# Fitting a nanobody to a DUF3892 protein

How does a binder hold a surface where charged, polar and greasy side chains lie close together on strands and loops? Polar groups need partners to replace the water they give up, while hydrocarbon needs a close fit. That is the problem posed by this site on a DUF3892 domain-containing protein from a Betaproteobacteria bacterium.

Target sequence: MSARRIKAVRTRRLKGNEEVTHLGEGPGSGYRWLSVREVIRAIEAGERFYIEAGSESLLLSVQKASDGRKSLAVGFEPSAELLLTLPRDPG

Starting nanobody (VHH): QVQLQESGGGLVEAGGSLRLSCLGSGLTSSPDLMGWFRQAPGKEREFVASINILFDTTNYADSVKGRFTISRDNAKNTVYLQMSSLKPEDTAVYYCAGPFGRESIVWGQGTQVTVSS

In silico complex, binder last:
């Protein structure tokens, strides 16, 4: 089974916080961009995504807030904050 | 709905060994990452060990390296924590946990480990 590596992110500032909106994947030059919602749906469909942080490969997972909203998490962290360590849009 | 149940805790003398088990049940979203955590009285829950099933790697807190081993049995859907050279400082409630793609992180109810001097 292979996993899809996330190499970059696109972000926006919302209420003073930087938030990930898209995740970039793909071999070679140029990224294929997926929205956070698309990645959540892919994980729910059984696909696997990960990032590299130093020498570690960290899996992405889906978490669900008490009000039912879904979001991404990295490893055992309850948030996607580690995604902010990735390069932004390579342009 | 995924449920996790720990077992194998108990009272053991310092220097002794225990093996904890974490049995998963419920809806089948096979976990790719499982971990053990512990919480001593008056302290916050702390990381002990994890196994990344997808990449077949393990990680340990510095305080347990060389003494604890995390492993799993694919056929039994079970994750283990082999604890050796136990110290009174290892006394805690031990929890297993795992992110399951479609669900928030699932926690077990915990199993007490007490290491007497």
């Amino acid at each position: 089974m292979s996993a899809r590596r996330i190499k970059a992110v696109r972000t926006r500032r919302l209420k003073g916080n930087e938030e990930v909106t898209h995740l970039g994947e793909g071999p070679g030059s140029g990224y294929r961009w997926l929205s956070v919602r698309e990645v959540i749906r892919a994980i729910e469909a059984g696909e696997r995504f990960y990032i590299e942080a130093g020498s570690e490969s960290l899996l992405l997972s889906v978490q669900k807030a008490s009000d039912g909203r879904k979001s991404l998490a990295v490893g055992f962290e309850p948030s996607a904050e580690l995604l902010l360590t990735l390069p932004r849009d390579p342009g | 709905q995924v449920q996790l149940q720990e077992s194998g805790g108990g009272l053991v003398e310092a220097g002794g060994s225990l093996r904890l088990s974490c049995l998963g049940s419920g809806l089948t979203s096979s976990p790719d990452l499982m971990g053990w955590f512990r919480q001593a009285p008056g302290k916050e829950r702390e990381f002990v060990a994890s196994i990344n099933i997808l990449f077949d790697t393990t990680n340990y807190a510095d305080s347990v390296k060389g003494r604890f081993t995390i492993s799993r049995d694919n056929a039994k859907n079970t994750v283990y924590l082999q604890m050796s050279s136990l110290k009174p400082e290892d006394t805690a409630v031990y929890y297993c946990a795992g992110p399951f793609g479609r669900e928030s992180i699932v926690w077990g109810q915990g199993t007490q480990v007490t290491v007497s001097s």

All structures and binding effects here come from modelling, and none is an experimental observation. Residues are numbered sequentially along each chain, without an antibody numbering scheme. Every change is made in the binder, on the best design so far. The starting nanobody has no reliably predicted position on the target.

## Design 1

What do G101A/I105P, both in the CDR3 loop, do to the starting design?

Result: The design ranks better, and both changes are kept. A defined complex appears, with binder A101 hydrogen bonding to target V62, backbone to backbone, and binder P105 resting against target F76. Replacing glycine and introducing proline both restrict a backbone, so the loop may be better prepared to dock. Neither change can be credited alone.

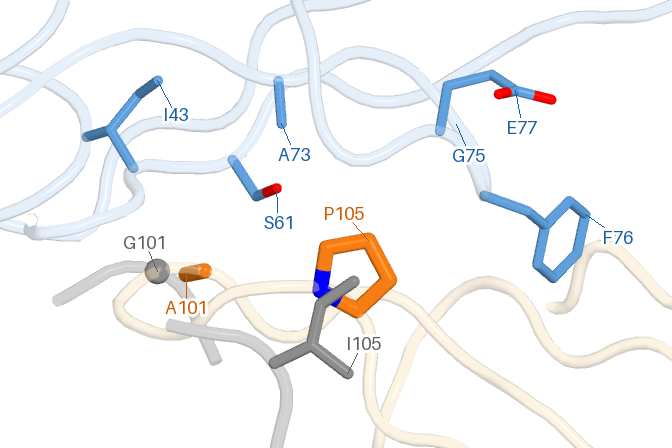
G101A/I105P near target I43, S61, A73 and F76, with old side chains gray, new ones orange and target residues blue. These views use one predicted model apiece and draw its polar contacts as dashes; a bond that most other predictions lack is treated as absent in the text.

## Design 2

How does N59Q/E103Y, spanning CDR2 and CDR3, compare with design 1?

Result: It ranks worse. Binder N59 lies against target E56 and hydrogen bonds to it, while the backbone of binder E103 bonds to that of target V62. After the changes, the complex is uncertain. The longer glutamine may misplace its amide, but the tyrosine could also be responsible.

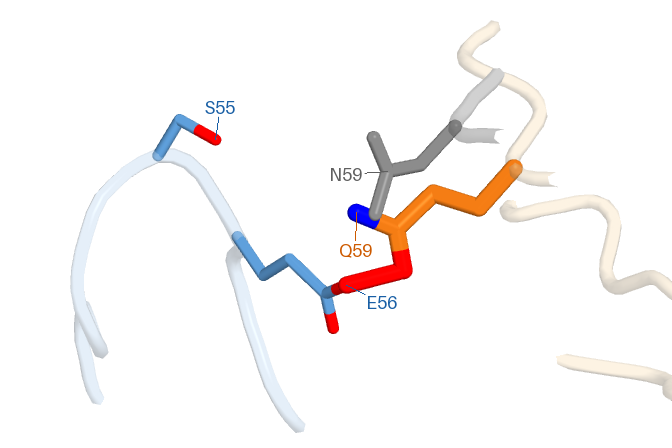
N59Q beside target S55 and E56.

## Design 3

What happens with F55L in CDR2?

Result: The predicted effect is negative. Binder F55 sits against target Y50 and S57, whereas the leucine version cannot be placed reliably. Leucine is still hydrophobic, which suggests that the size or flat face of the phenyl ring matters.

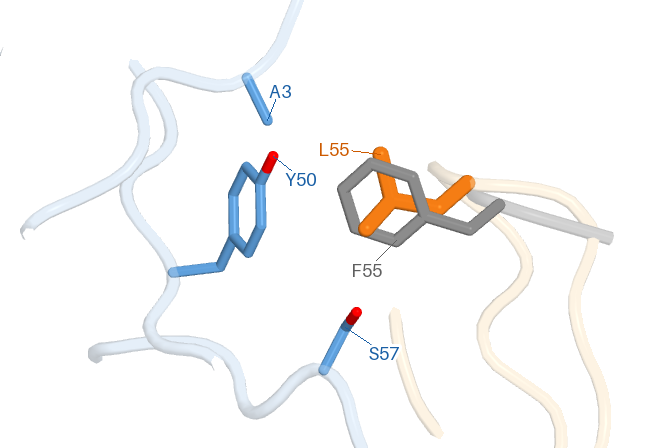
F55L near target A3, Y50 and S57.

## Design 4

How does the binder respond to F55V in CDR2 together with A101G in CDR3?

Result: The design scores far below design 1, and its docking is unresolved. Valine offers much less surface than the ring that meets target Y50 and S57. Glycine can still make the backbone bond to target V62, but it probably loosens the loop. Either change, or both, could account for the drop.

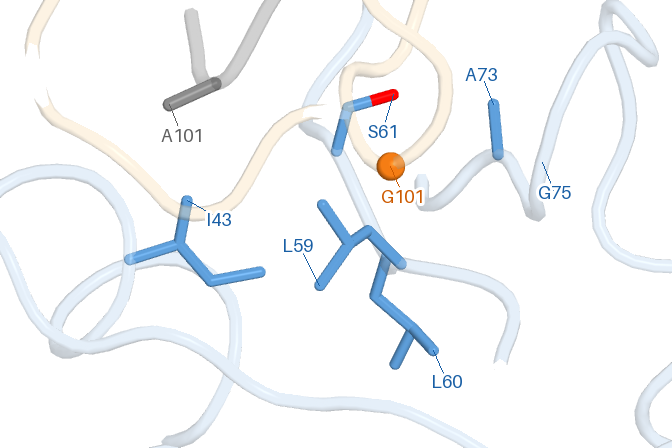
A101G laid onto the earlier design's pose, near target I43, L59, S61 and A73.

## Design 5

What is the effect of N59W in CDR2?

Result: It underperforms badly in silico. The small amide that hydrogen bonds to target E56 gives way to a bulky indole, and no dependable complex emerges. Together with the glutamine in design 2, this suggests that a short polar side chain suits the position.

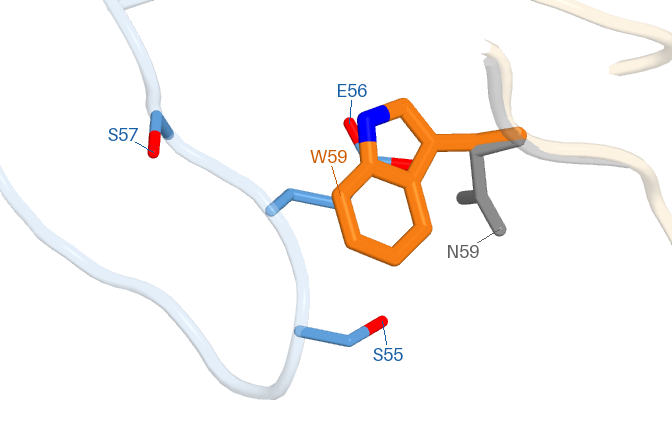
N59W laid onto the earlier design's pose, beside target S55, E56 and S57.

## Design 6

How does F55H in CDR2 fare?

Result: It ranks far worse than design 1. Histidine keeps an aromatic ring, but a smaller, more polar one, and the arrangement against target Y50 and S57 can no longer be predicted with confidence. Taken with leucine and valine, it points to a preference for a side chain that is both broad and nonpolar.

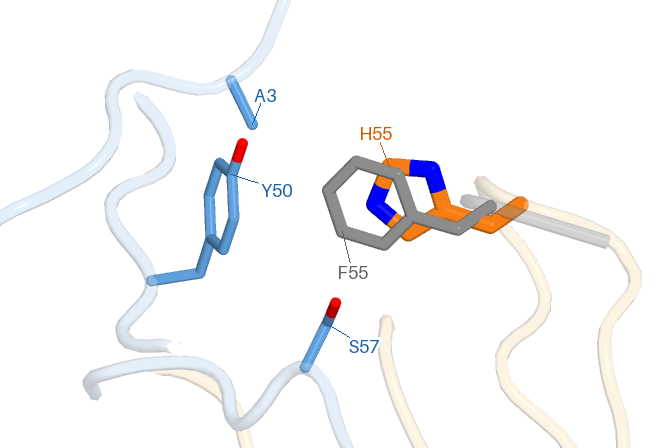
F55H laid onto the earlier design's pose, near target A3, Y50 and S57.

## Design 7

What follows from M34S in CDR1?

Result: The predicted effect is strongly negative, and the binder's placement becomes uncertain. Binder M34 only grazes target F76, so its contacts do not explain the loss. Methionine here usually points into a nanobody's core, and serine may leave the loop poorly supported.

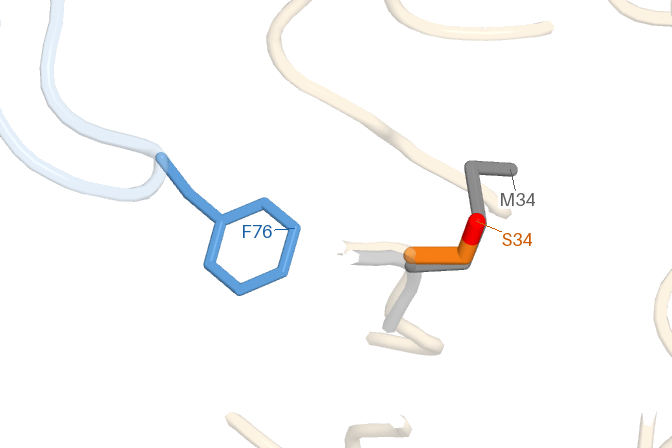
M34S near target F76.

## Design 8

What does A101L do in CDR3?

Result: The design scores far below the best design so far, with no trustworthy docking. Binder A101 holds target V62 through its backbone, which requires the chains to come close. Leucine probably takes up too much room for that approach.

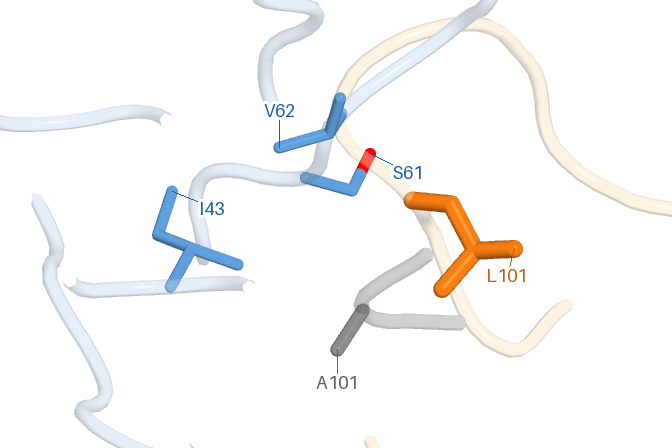
A101L laid onto the earlier design's pose, near target I43, S61 and V62.

## Design 9

How do the neighbouring CDR1 changes D32E/L33Q affect the design?

Result: It outperforms design 1 in silico and becomes the best design so far. Binder E32 keeps the aspartate's salt bridge to target R48, though not its contact with L59. Binder Q33 preserves the leucine's contacts with target L58 and F76, adds L59, and hydrogen bonds to target E56 and the backbone of S57 and L59.

Elsewhere, binder F55 reaches target A3, binder P105 reaches target P78, and binder W107 bonds to the backbone of target F76, while binder N59 stops lying against target E56. Glutamine plausibly helps by satisfying backbone groups that leucine cannot, although the pair is not separated.

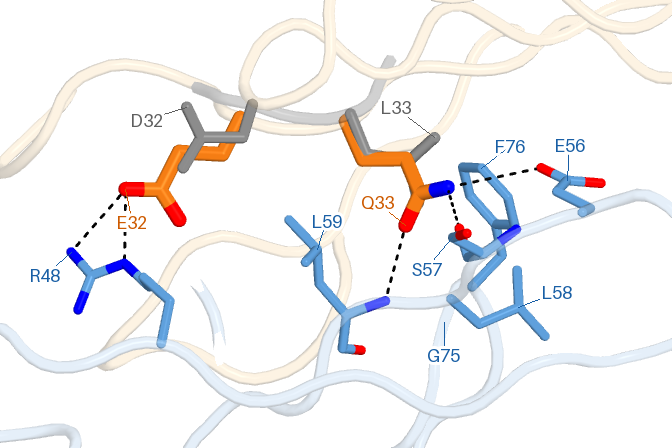
D32E/L33Q among target R48, E56, S57, L58, L59 and F76.

## Design 10

What do G98L/A101S in CDR3 do to design 9?

Result: The design ranks far worse and lacks a credible docked position. Binder G98 lies just at the edge of target F76, and leucine may crowd the loop there. Serine puts a hydroxyl on the residue whose backbone bonds to target V62. The two effects cannot be told apart.

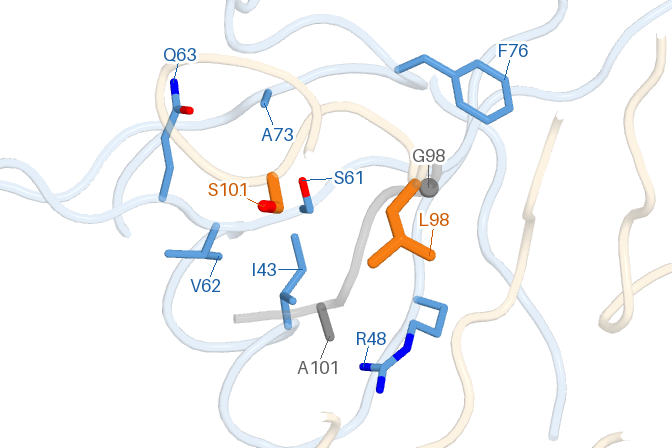
G98L/A101S laid onto the earlier design's pose, near target I43, S61, V62 and F76.

## Design 11

How does P99L/F100V in CDR3 compare with design 9?

Result: It underperforms by a wide margin in silico. Binder L99 covers target G75 and F76 as proline does, and binder V100, like phenylalanine, only brushes target S61.

The differences lie elsewhere. Binder E103 loses its backbone bond to target V62, binder S50 its bond to target E56, and binder Q33 its contact with target L58. Binder N59 and A97 gain contact with target E56 and F76, respectively. The loop may have shifted, through either change.

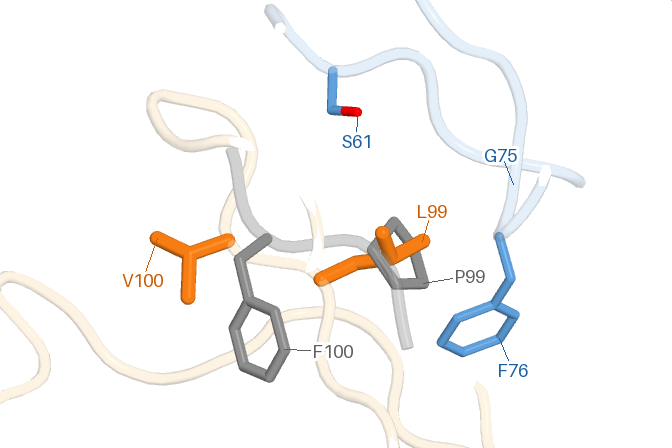
P99L/F100V near target S61, G75 and F76.

## Design 12

What happens with L54D in CDR2?

Result: The predicted effect is large and negative. Binder L54 nestles against target M1, R48 and L59, while the aspartate version has no reliable placement. Although a nearby arginine might seem to invite an acid, this patch probably offers mainly hydrocarbon, including the arginine's stem, and burying a charge there is costly.

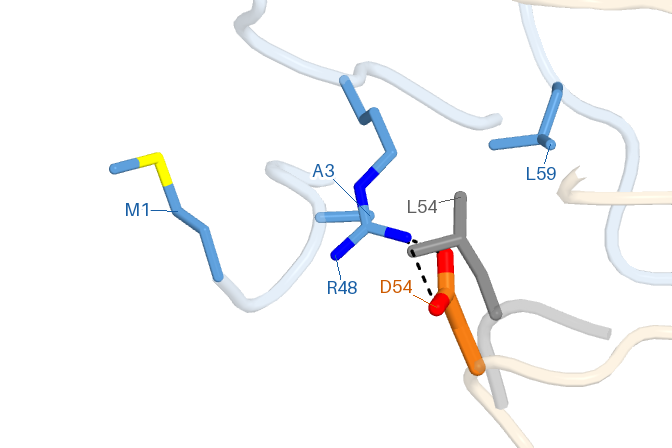
L54D near target M1, A3, R48 and L59.

## Design 13

How does the design fare with G35M in CDR1 and S104L in CDR3?

Result: It scores far below design 9, and the complex is no longer well defined. Binder G35 has only marginal contact with target F76, and binder S104 hydrogen bonds to target Q63. Both changes add bulk, and leucine also removes the bonding hydroxyl. Crowding at either position is possible.

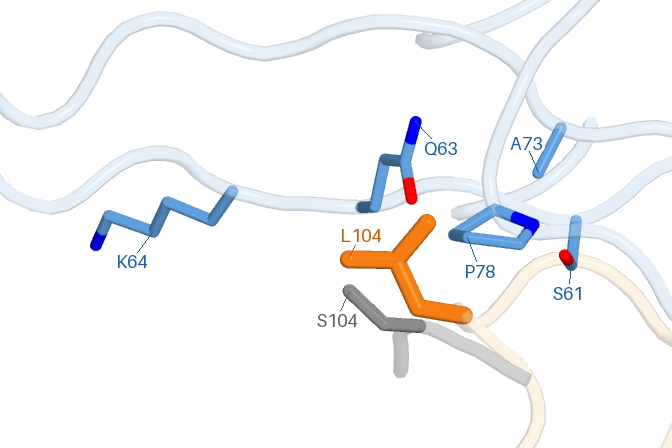
S104L laid onto the earlier design's pose, near target S61, Q63, K64 and P78.

## Design 14

What is the outcome of L54V in CDR2 combined with S104R in CDR3?

Result: The design ranks far worse, without a convincing docking. Valine is hydrophobic but may fall short of target M1, R48 and L59. Arginine replaces the small serine beside target Q63 with a long, charged chain. Both large replacements at binder position 104 accompany steep drops, but each comes with a second change.

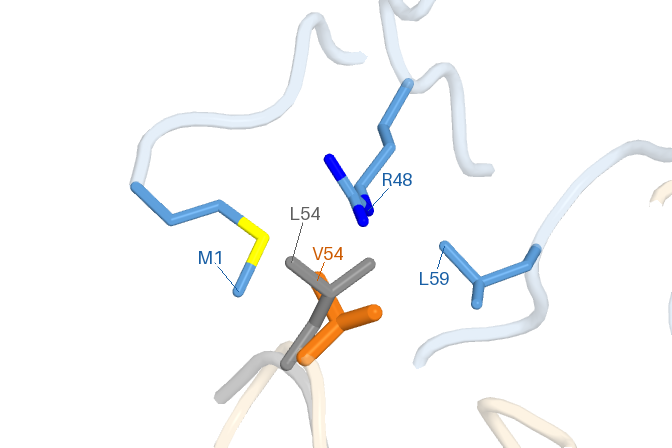
L54V near target M1, R48 and L59.

## Design 15

What does F100D alone do in CDR3?

Result: It underperforms design 9 severely in silico. Binder F100 hardly meets target S61, and aspartate only skims S61 and V62, so direct contacts explain little.

Binder R102 loses its bond to the backbone of target E44, binder S50 its bond to target E56, and binder Q33 its contact with target L59. Binder S50, N59 and A101 newly touch target F76, E56 and R48, respectively. Phenylalanine may help shape the loop, which would also fit the valine in design 11.

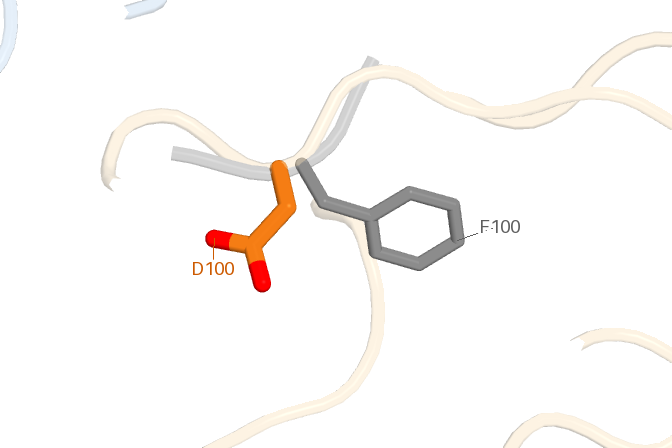
F100D, with no target residue close enough to be drawn.

## Design 16

How does E103Y in CDR3 behave when made alone, on design 9?

Result: The design ranks worse. Tyrosine keeps the backbone bond to target V62, and binder S50 gains contact with target F76. However, binder S104 loses its bond to target Q63, and binder P105 leaves target E77. The ring seems to disturb its neighbours, so it may also contribute to the drop in design 2.

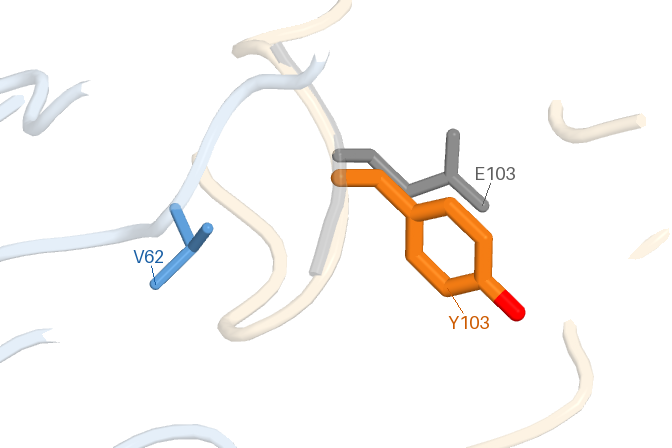
E103Y beside target V62.

## Design 17

What comes of A97Y/P105A, at the two ends of CDR3?

Result: The predicted effect is strongly negative. Binder Y97 presses against target F76, which alanine scarcely reaches. But binder P105 spans target A73, F76, E77 and P78, while its replacement has only a faint contact with target Q63.

Binder Q33 also loses target L58 and its bonds to the backbone of S57 and L59. New contacts from binder S50 to target F76 and binder F55 to target L59 evidently do not compensate. Losing proline is a plausible cause, as is tyrosine wedging the partners apart.

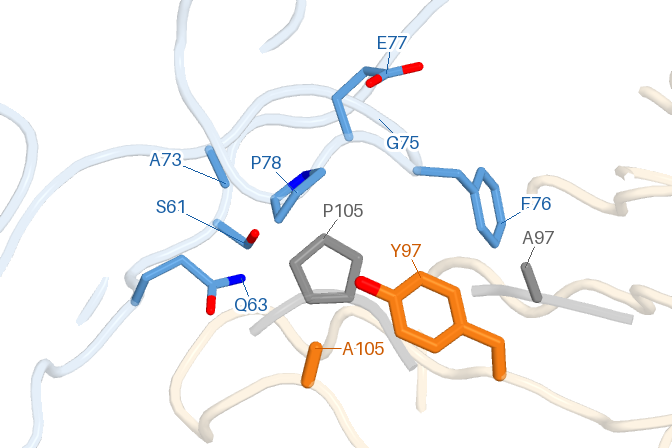
A97Y/P105A near target Q63, A73, F76, E77 and P78.

## Design 18

What is the effect of P99I in CDR3?

Result: The design scores above design 9, and the change is carried forward. Isoleucine covers target G75 and F76, just as proline does. Binder R45 gains a salt bridge to target E77, binder F47 meets target E56, and binder A97 settles against target F76, while binder Q33 loses side-chain contact with target L59.

Isoleucine favors an extended backbone and may seat the loop better. Hydrophobicity alone is not an established explanation, since leucine appears here in a much poorer design, albeit alongside F100V.

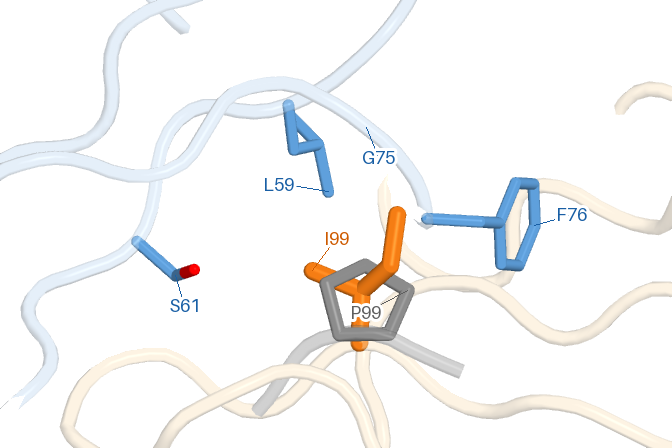
P99I near target L59, S61, G75 and F76.

## Design 19

How does S104G in CDR3 compare with design 18?

Result: It outperforms design 18 in silico, and the change is kept. Serine's hydrogen bond to target Q63 is replaced by a bond between the backbones of binder G104 and target V62. Binder Q33 loses its bond to target E56, binder F47 its contact with the same residue, and binder N59 its bond to target S55.

Glycine's small size and conformational freedom probably let the loop approach the target strand closely. That reading also fits the designs with leucine or arginine here.

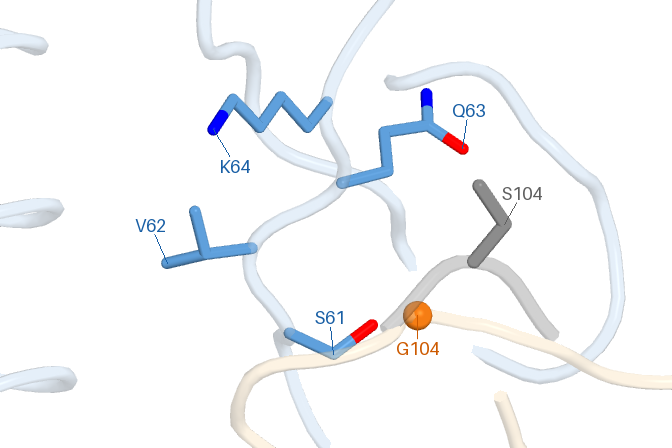
S104G near target S61, V62, Q63 and K64.

## The final design

Design 19 is the best overall. It carries D32E/L33Q/P99I/G101A/S104G/I105P, ranks far better than the start, and has a confidently predicted interface.

Final sequence: QVQLQESGGGLVEAGGSLRLSCLGSGLTSSPEQMGWFRQAPGKEREFVASINILFDTTNYADSVKGRFTISRDNAKNTVYLQMSSLKPEDTAVYYCAGIFAREGPVWGQGTQVTVSS

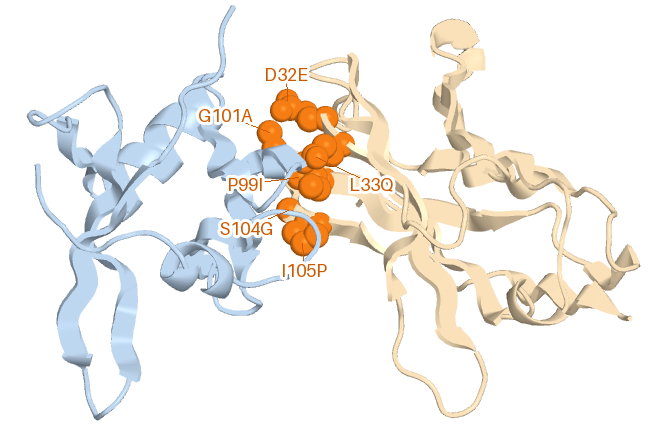
The final complex, with the target pale blue, the binder pale orange and side chains that differ from the start as orange spheres.

## What this target wants from a binder

The predictions favor a close-fitting, mostly nonpolar cover for target F76. Binder F37, S50, A97, I99 and P105 surround it, and binder W107 hydrogen bonds to its backbone. I99 also covers target G75, while P105 extends to target A73 and P78.

They also favor pairing with the target's backbone. Small residues at binder positions 101 and 104, alanine and glycine, bond to target V62. The amides of binder Q33 and N52 bond to target S57, with Q33 also reaching L59, and binder R102 bonds to target E44.

On the rest of the site, the modelled preference is for an acid at binder position 32 facing target R48, leucine at 54 against target R48 and L59, phenylalanine at 55 against target A3, Y50 and S57, and a short amide at 59 beside target E56.

The predictions argue against bulk at binder positions 59 and 101, an acid at 54, smaller or more polar side chains at 55, and tyrosine at 103. Bulk at 35, 97, 98 and 104 is suspect, although it is only tested alongside other changes. Binder M34 and F100 appear worth keeping despite their slight contact with the target, probably because they support the loops that do touch it.